User: What surface does this minibinder cover on its target, a YqaJ viral recombinase domain-containing protein from Bacteroidales?

Target: MIETMYIGSGDIHALLSGKNTKSHISLMQRFVSGEKPYYNAKCSPIDALRTGAILEERFLAFLPMWYFPQYVVHCKEMDVFKASLDFAEIKEGKLNDFIELKTVYLNDYVDNIQPIKGDNAKLLEYLKKKHKSYYNQVQEQLYCSGLNSCTLTFLCVNSYNDEENIHRKISEDDFTKVRISRDEQTIEYIKERGMIFQQIKDFYTK

Starting binder: DDDDDDDDEYGSPDEKAQRKQTLKFLKKLRKDARKKLRKYEKNKGNKDQIKMLKKLLKAVNQYIENLQ

Structure prediction before any mutation:
Amino acid sequence: MIETMYIGSGDIHALLSGKNTKSHISLMQRFVSGEKPYYNAKCSPIDALRTGAILEERFLAFLPMWYFPQYVVHCKEMDVFKASLDFAEIKEGKLNDFIELKTVYLNDYVDNIQPIKGDNAKLLEYLKKKHKSYYNQVQEQLYCSGLNSCTLTFLCVNSYNDEENIHRKISEDDFTKVRISRDEQTIEYIKERGMIFQQIKDFYTK
Amino acid sequence: DDDDDDDDEYGSPDEKAQRKQTLKFLKKLRKDARKKLRKYEKNKGNKDQIKMLKKLLKAVNQYIENLQ
């Protein structure tokens, strides 16, 4: 189906994986046939996804009124790419900035993020080393939006299944911001890996 | 193309069916693209379309080889 012929930011890890990997093949299968990629979650990532979505909604209430959730942008240059921005800053009808929210477990936050809070260079190095997939997702979002930079926010969670955690009040101590600029080498690599998907889409639409 | 591993955790029936379905689609795409390429090669003024189809066919062949 043409409706499945897109690459979103959540697909970037699979896009950049080796062509013989399960992740990449599953992306191609979903792209060409509309079948959902098959994989077994080893831990409870379904619970993490649910908790993350609830906390995204709650984090919106912490932001100024000109932030809009789940704002979809389509890449003008390569329309196979699109992205849903977690929180888009829209002022005077124009997209000016966005925030990507990522939840992290308490131990990872306390051990690796909190000690370097406020040091963007170290936070960026941590992101690239420990969370390369998040970094690459953001680069696809920057490519699609045309913006030169954005913010990734690490939000600390104690547990993904704790009702108390879901309802807790978010404070400045619970999250850490990382400012991320366009990385043209990474974006070019994303574009290169996306070319076959664009060519397949073009074959069926043009 | 060959036998699965003894450990079917990564080669589950659903996963094998998905791979075969994807391979079937890509082979149909290749057939359709080859037909379209032959048609365009007979007509003047289709250089951009011919170039795009040749690039598509090269990449599709690589994916088919990977899935077999």

Expert: Binder helices 2 and 3 cover a largely helical patch, roughly target residues 19–39 and 195–206, where hydrophobic side chains mix with polar ones. All structures and effects here are computed, with no experimental confirmation. Each step mutates the baseline, the best binder so far.

User: Binder Glu15 packs against target Lys22 and forms a salt bridge with it. Is p.Glu15Thr predicted to bind worse than the baseline?

Expert: No, better, so it becomes the baseline. Thr15 only grazes Lys22, and the binder shifts. The salt bridge appears dispensable, though the contacts don't explain the gain.

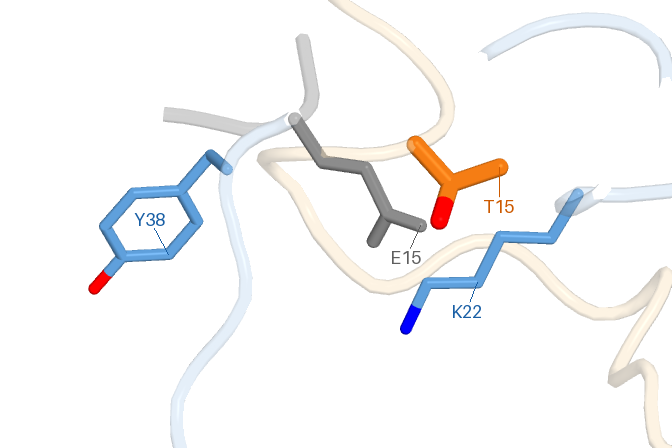
Binder p.Glu15Thr near target Lys22 and Tyr38, with the old side chain gray, the new one orange and target residues blue. Dashes in these pictures mark polar contacts in a single prediction; the text follows the consensus of the predictions, so the two can differ.

User: Binder Lys36 brushes target Phe203 and Lys206. What would you anticipate from p.Lys36Glu?

Expert: A decline in predicted binding. Glu36 brushes only Phe203. The pose moves, separating binder Asp14 from target Tyr38 and breaking binder Gln21's hydrogen bond to target Gln29, so the cost may be indirect.

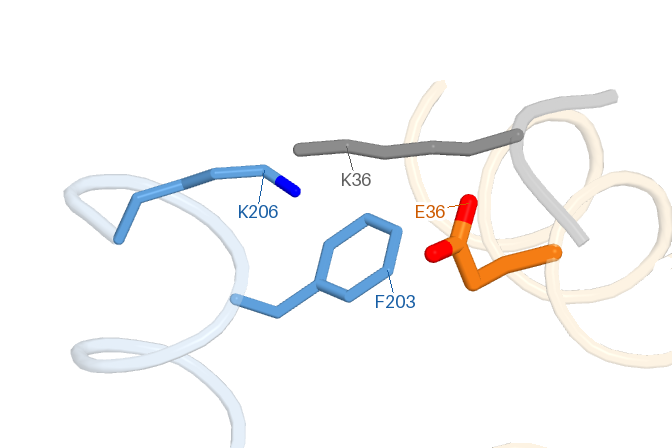
Binder p.Lys36Glu near target Phe203 and Lys206.

User: Binder Leu67 rests on target Ile25. What do you expect p.Leu67Glu to do to binding?

Expert: Probably weaken it. Glu67 just reaches target Asn20, and binder Asn66 loses its backbone hydrogen bond to that residue. A carboxylate is likely a poor substitute for leucine against hydrophobic Ile25.

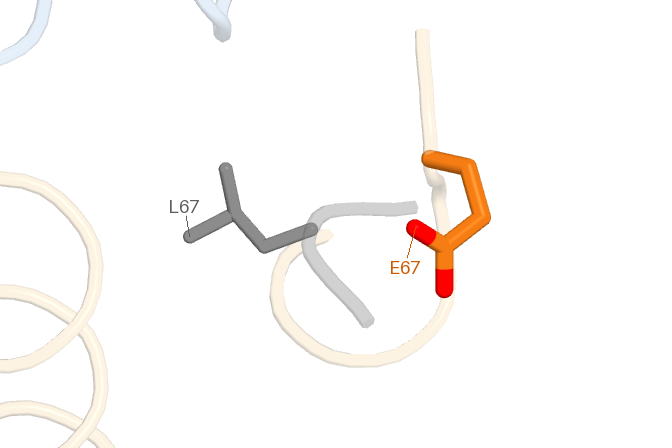
Binder p.Leu67Glu, with the old binder laid onto the new pose.

User: Binder Asp14 packs against target Tyr38, while binder Ala59 grazes target Ile196 and Gln199. Is predicted binding better after p.Asp14Asn with p.Ala59Val?

Expert: No, far worse. Val59 packs against Ile196, but Asn14 has no steady contact. The binder shifts, losing hydrogen bonds to target Ser26 and Asn20. Branched valine might fit awkwardly, but neither mutation can be blamed alone.

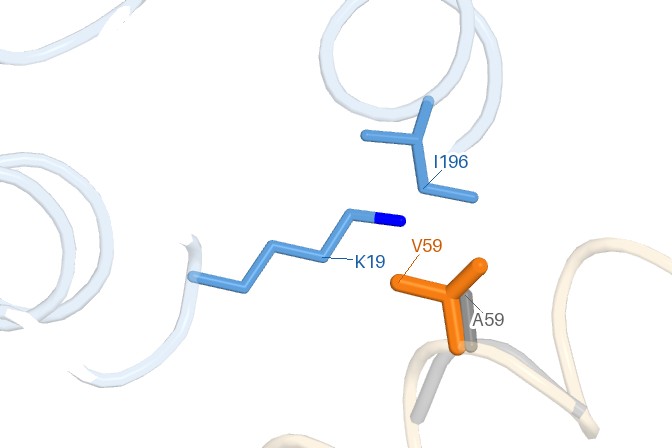
Binder p.Ala59Val near target Lys19 and Ile196, with the old binder laid onto the new pose.

User: Binder Gln18 hydrogen-bonds to target Ser26. Binder Tyr63 packs against target Lys19, His24, Met28 and Ile196, hydrogen-bonding to His24. Is p.Gln18Asn with p.Tyr63Glu predicted to be the better binder?

Expert: No, predicted worse. Asn18 keeps the Ser26 bond and meets target Gln29, while Glu63 has only a salt bridge to Lys19. Losing the ring's broad packing is a plausible cause, though the pairing leaves that unproven.

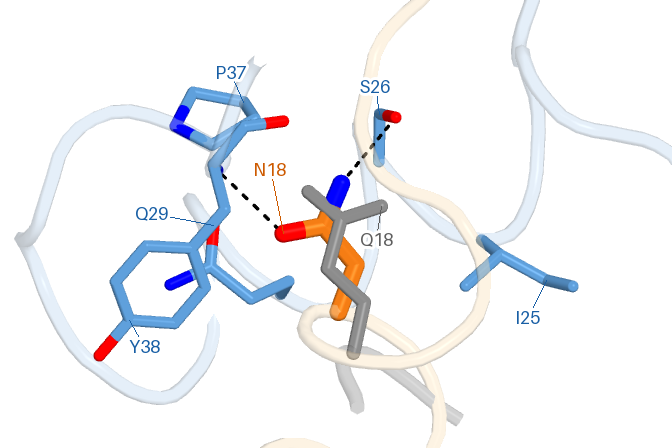
Binder p.Gln18Asn near target Ser26 and Gln29.

User: Binder Ala33 sits against target Phe203. I'm deciding whether to order p.Ala33Gln. Should it bind better or worse?

Expert: Far worse, by the prediction. The variant cannot be placed with confidence, so its contacts are unknown. There is probably too little room for glutamine beside Phe203.

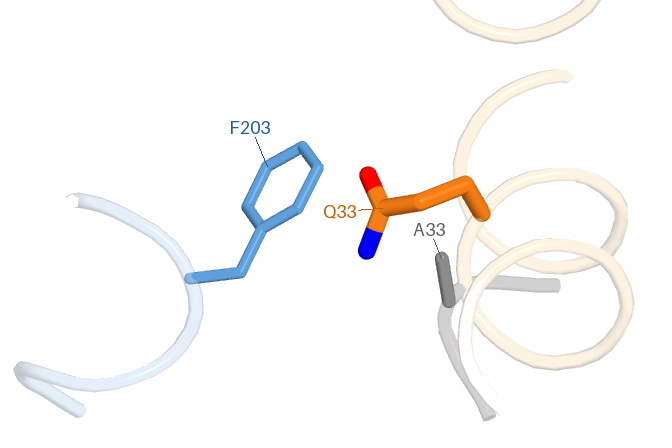
Binder p.Ala33Gln near target Phe203.

User: Binder Asp6, in helix 1, has no lasting target contact. Is p.Asp6Thr predicted to bind worse?

Expert: No, they're comparable, and the baseline stays. Thr6 skims target His13, and binder Asp14 leaves target Tyr38. Neither contact seems to count for much.

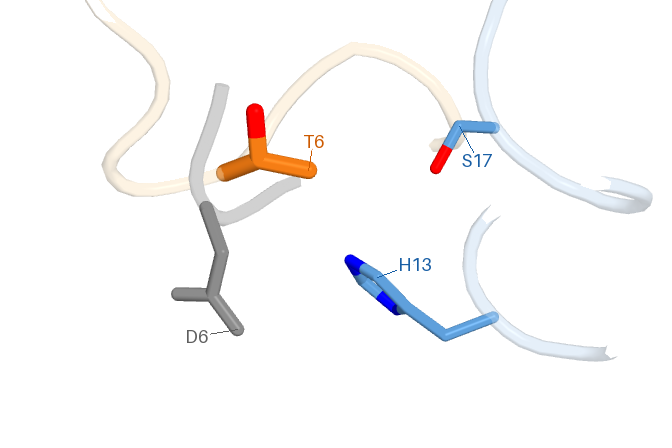
Binder p.Asp6Thr near target His13 and Ser17.

User: Binder Phe25 lies against target Val32 and Tyr204, and binder Leu53 against target Phe203. What would you anticipate from p.Phe25Leu with p.Leu53Glu?

Expert: A large predicted decline. The binder adopts a different pose. Leu25 keeps both partners and adds a backbone hydrogen bond to Tyr204, whereas Glu53 has no steady contact. Replacing hydrophobic cover for Phe203 with a charge may be costly, but the two effects aren't separable.

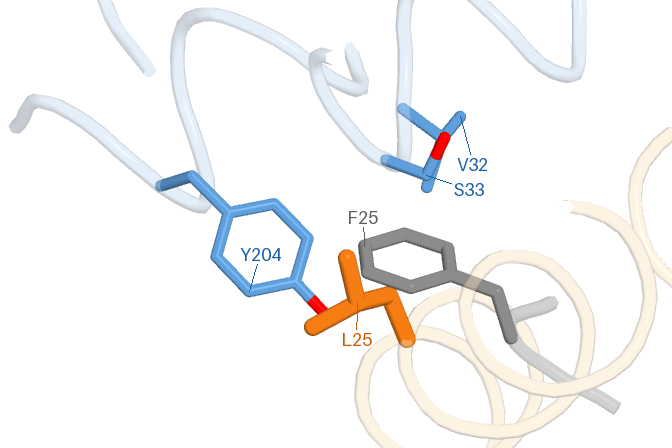
Binder p.Phe25Leu near target Val32, Ser33 and Tyr204.

User: Back to binder Ala59, which grazes target Ile196 and Gln199. What do you expect p.Ala59Asn to do to binding?

Expert: Probably strengthen it, and the mutation joins the baseline. Asn59 packs against Ile196 and hydrogen-bonds to Gln199, although binder Asp14 leaves target Tyr38. An amide seems suited to this border between hydrophobic and polar surface, offering a bond that valine's side chain cannot make.

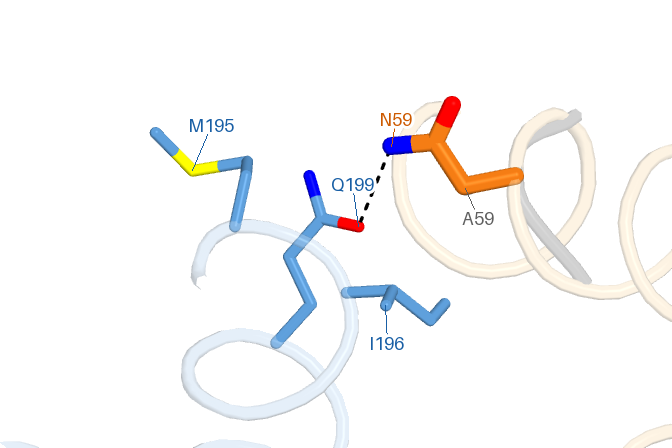
Binder p.Ala59Asn near target Met195, Ile196 and Gln199.

User: Binder Asp1 brushes target Lys130, and binder Tyr63 still has its four partners, including the hydrogen bond to target His24. Is predicted binding better after p.Asp1Met with p.Tyr63Trp?

Expert: No, much worse. Met1 meets target Tyr189. Trp63 packs against target Met28, Ile196 and Ile200 but loses Lys19 and His24, and the pose shifts. Both replacements for Tyr63 give up His24, suggesting tyrosine's shape and hydroxyl matter, though each comes with a second mutation.

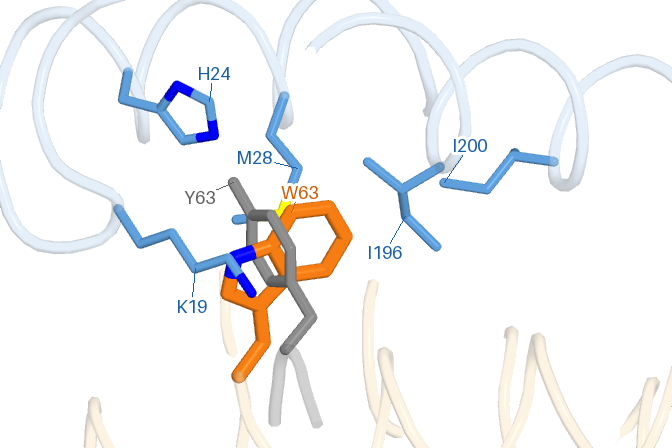
Binder p.Tyr63Trp near target Lys19, His24, Met28, Ile196 and Ile200.

User: Binder Leu56 nestles against target Gln199, Ile200 and Phe203. Is p.Leu56Ser predicted to be the better binder?

Expert: No, predicted far worse. Ser56 merely grazes Gln199, and binder Asp32 loses target Phe203 as the pose moves. Small, polar serine probably leaves this hydrophobic surface poorly filled.

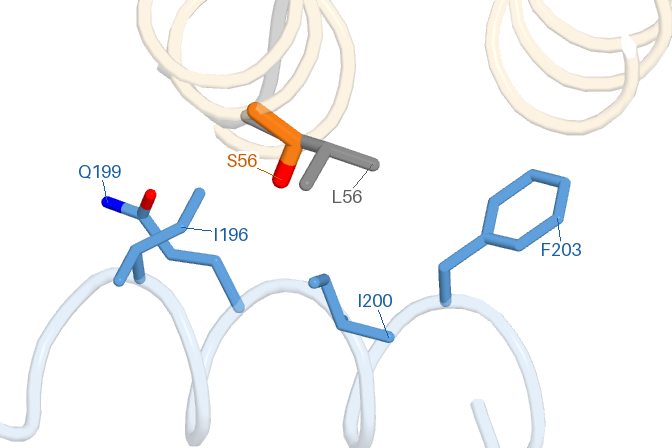
Binder p.Leu56Ser near target Gln199, Ile200 and Phe203.

User: Binder Asp8 lightly touches target Thr21 and Lys22. If I order p.Asp8Leu, should it bind better or worse?

Expert: Neither; the prediction is about the same, so it isn't kept. Leu8 finds no steady partner, and a shift brings binder Gln18 against target Gln29. A hydrophobic side chain presumably offers little without a surface to cover.

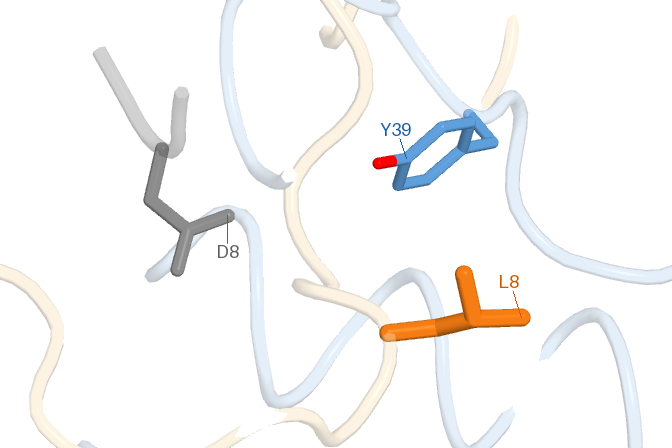
Binder p.Asp8Leu near target Tyr39, with the old binder laid onto the new pose.

User: Binder Asp1 still brushes target Lys130. Is p.Asp1Gly alone predicted to bind worse?

Expert: No, comparable, leaving the baseline unchanged. Gly1 makes no lasting contact, and binder Gln18 shifts against target Pro37. Asp1 thus seems expendable, which points toward Trp63 in the earlier pair without clearing Met1.

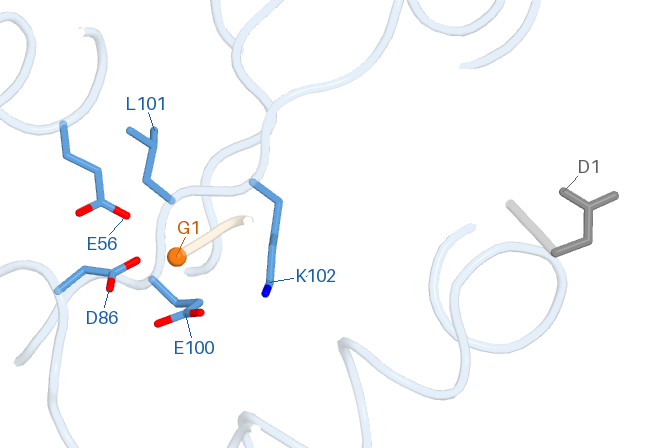
Binder p.Asp1Gly near target Glu56, Asp86 and Lys102, with the old binder laid onto the new pose.

User: Binder Gly11 has no steady contact, and binder Thr22 packs against target Met28. What would you anticipate from p.Gly11Asn with p.Thr22Val?

Expert: A predicted improvement, so both enter the baseline. Asn11 skims target Tyr38 and Tyr39, while Val22 packs against target Met28 and Gln29. Binder Phe25 trades target Ser33 for Tyr204 as the pose shifts. Swapping threonine's hydroxyl for a methyl may suit Met28, but credit belongs to the pair.

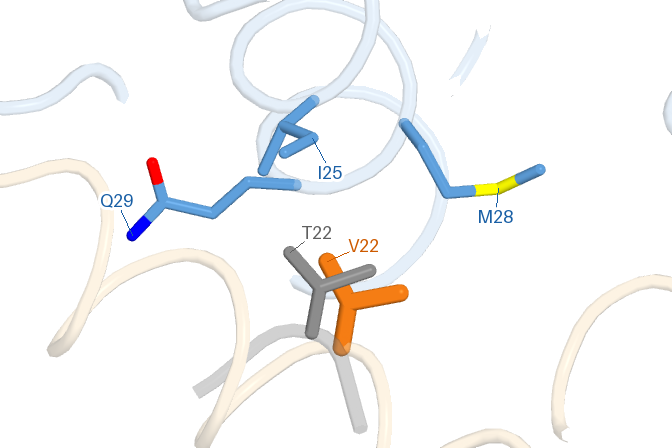
Binder p.Thr22Val near target Ile25, Met28 and Gln29.

User: Binder Gln18 now packs against and hydrogen-bonds to both Ser26 and Gln29 of the target. What do you expect p.Gln18Lys to do to binding?

Expert: Probably nothing, so Gln18 stays. Lys18 keeps the packing and the Ser26 bond but loses the Gln29 bond, while binder Asp2 gains one to target Ser133. Another long, polar side chain apparently serves about as well.

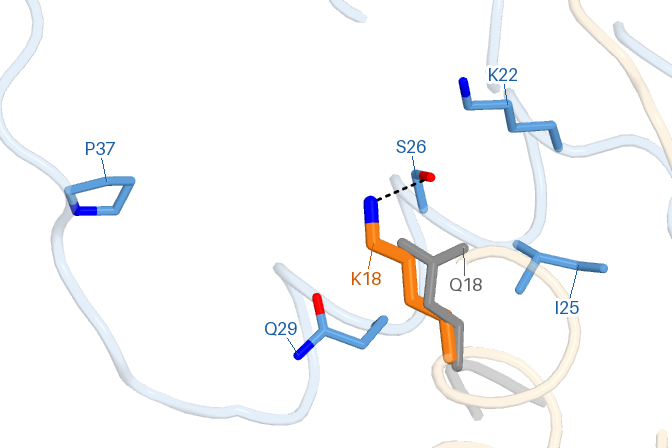
Binder p.Gln18Lys near target Ser26 and Gln29.

User: Binder Lys55 just reaches target Gln199. Is predicted binding better after p.Lys55Ser?

Expert: Not better; it's essentially unchanged, and Lys55 stays. Ser55 hydrogen-bonds to Gln199 and the pose shifts. With binder Asn59 already bonding that residue in the baseline, another partner may add little.

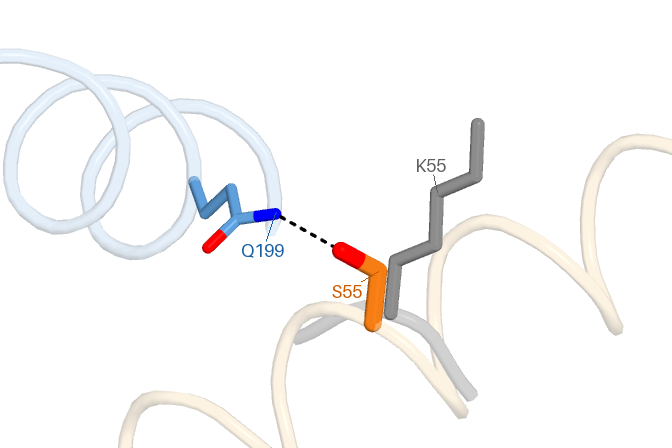
Binder p.Lys55Ser near target Gln199.

User: Which design is best overall, and what does this target want?

Expert: The best carries p.Gly11Asn, p.Glu15Thr, p.Thr22Val and p.Ala59Asn. Its interface is modelled confidently, and it is predicted to bind far better than the start.

Final binder: DDDDDDDDEYNSPDTKAQRKQVLKFLKKLRKDARKKLRKYEKNKGNKDQIKMLKKLLKNVNQYIENLQ

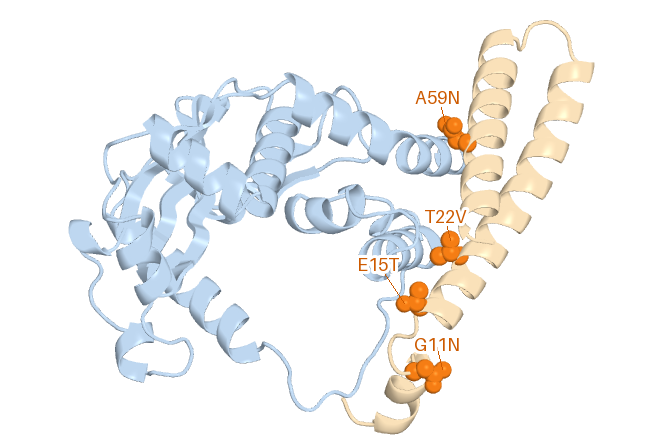
The final complex, with the target pale blue, the binder pale orange and side chains that differ from the start as orange spheres.

The predictions favor hydrophobic cover for target Phe203, Ile200, Tyr204 and Val32, supplied by binder Phe25, Leu29, Leu53 and Leu56, with a small Ala33 beside Phe203. Single mutations support Leu56 and Ala33, as well as Leu67 against target Ile25. Evidence for Phe25 and Leu53 comes from a pair, and Leu29 is never varied.

Where the surface is mixed, they favor binder Tyr63 spanning target His24, Met28 and Ile196, and Asn59 bonding to target Gln199. Binder position 18 accepts glutamine or lysine beside target Ser26 and Gln29. Val22 against target Met28 is favored together with Asn11, and threonine is preferred to glutamate at binder position 15.

They disfavor shrinking binder Leu56, enlarging Ala33 to glutamine, and placing glutamate at binder position 36 or 67, and probably at 53 or 63. Single mutations in the binder's acidic N-terminal stretch make little predicted difference, and an added hydrogen bond or salt bridge is no guarantee of a gain.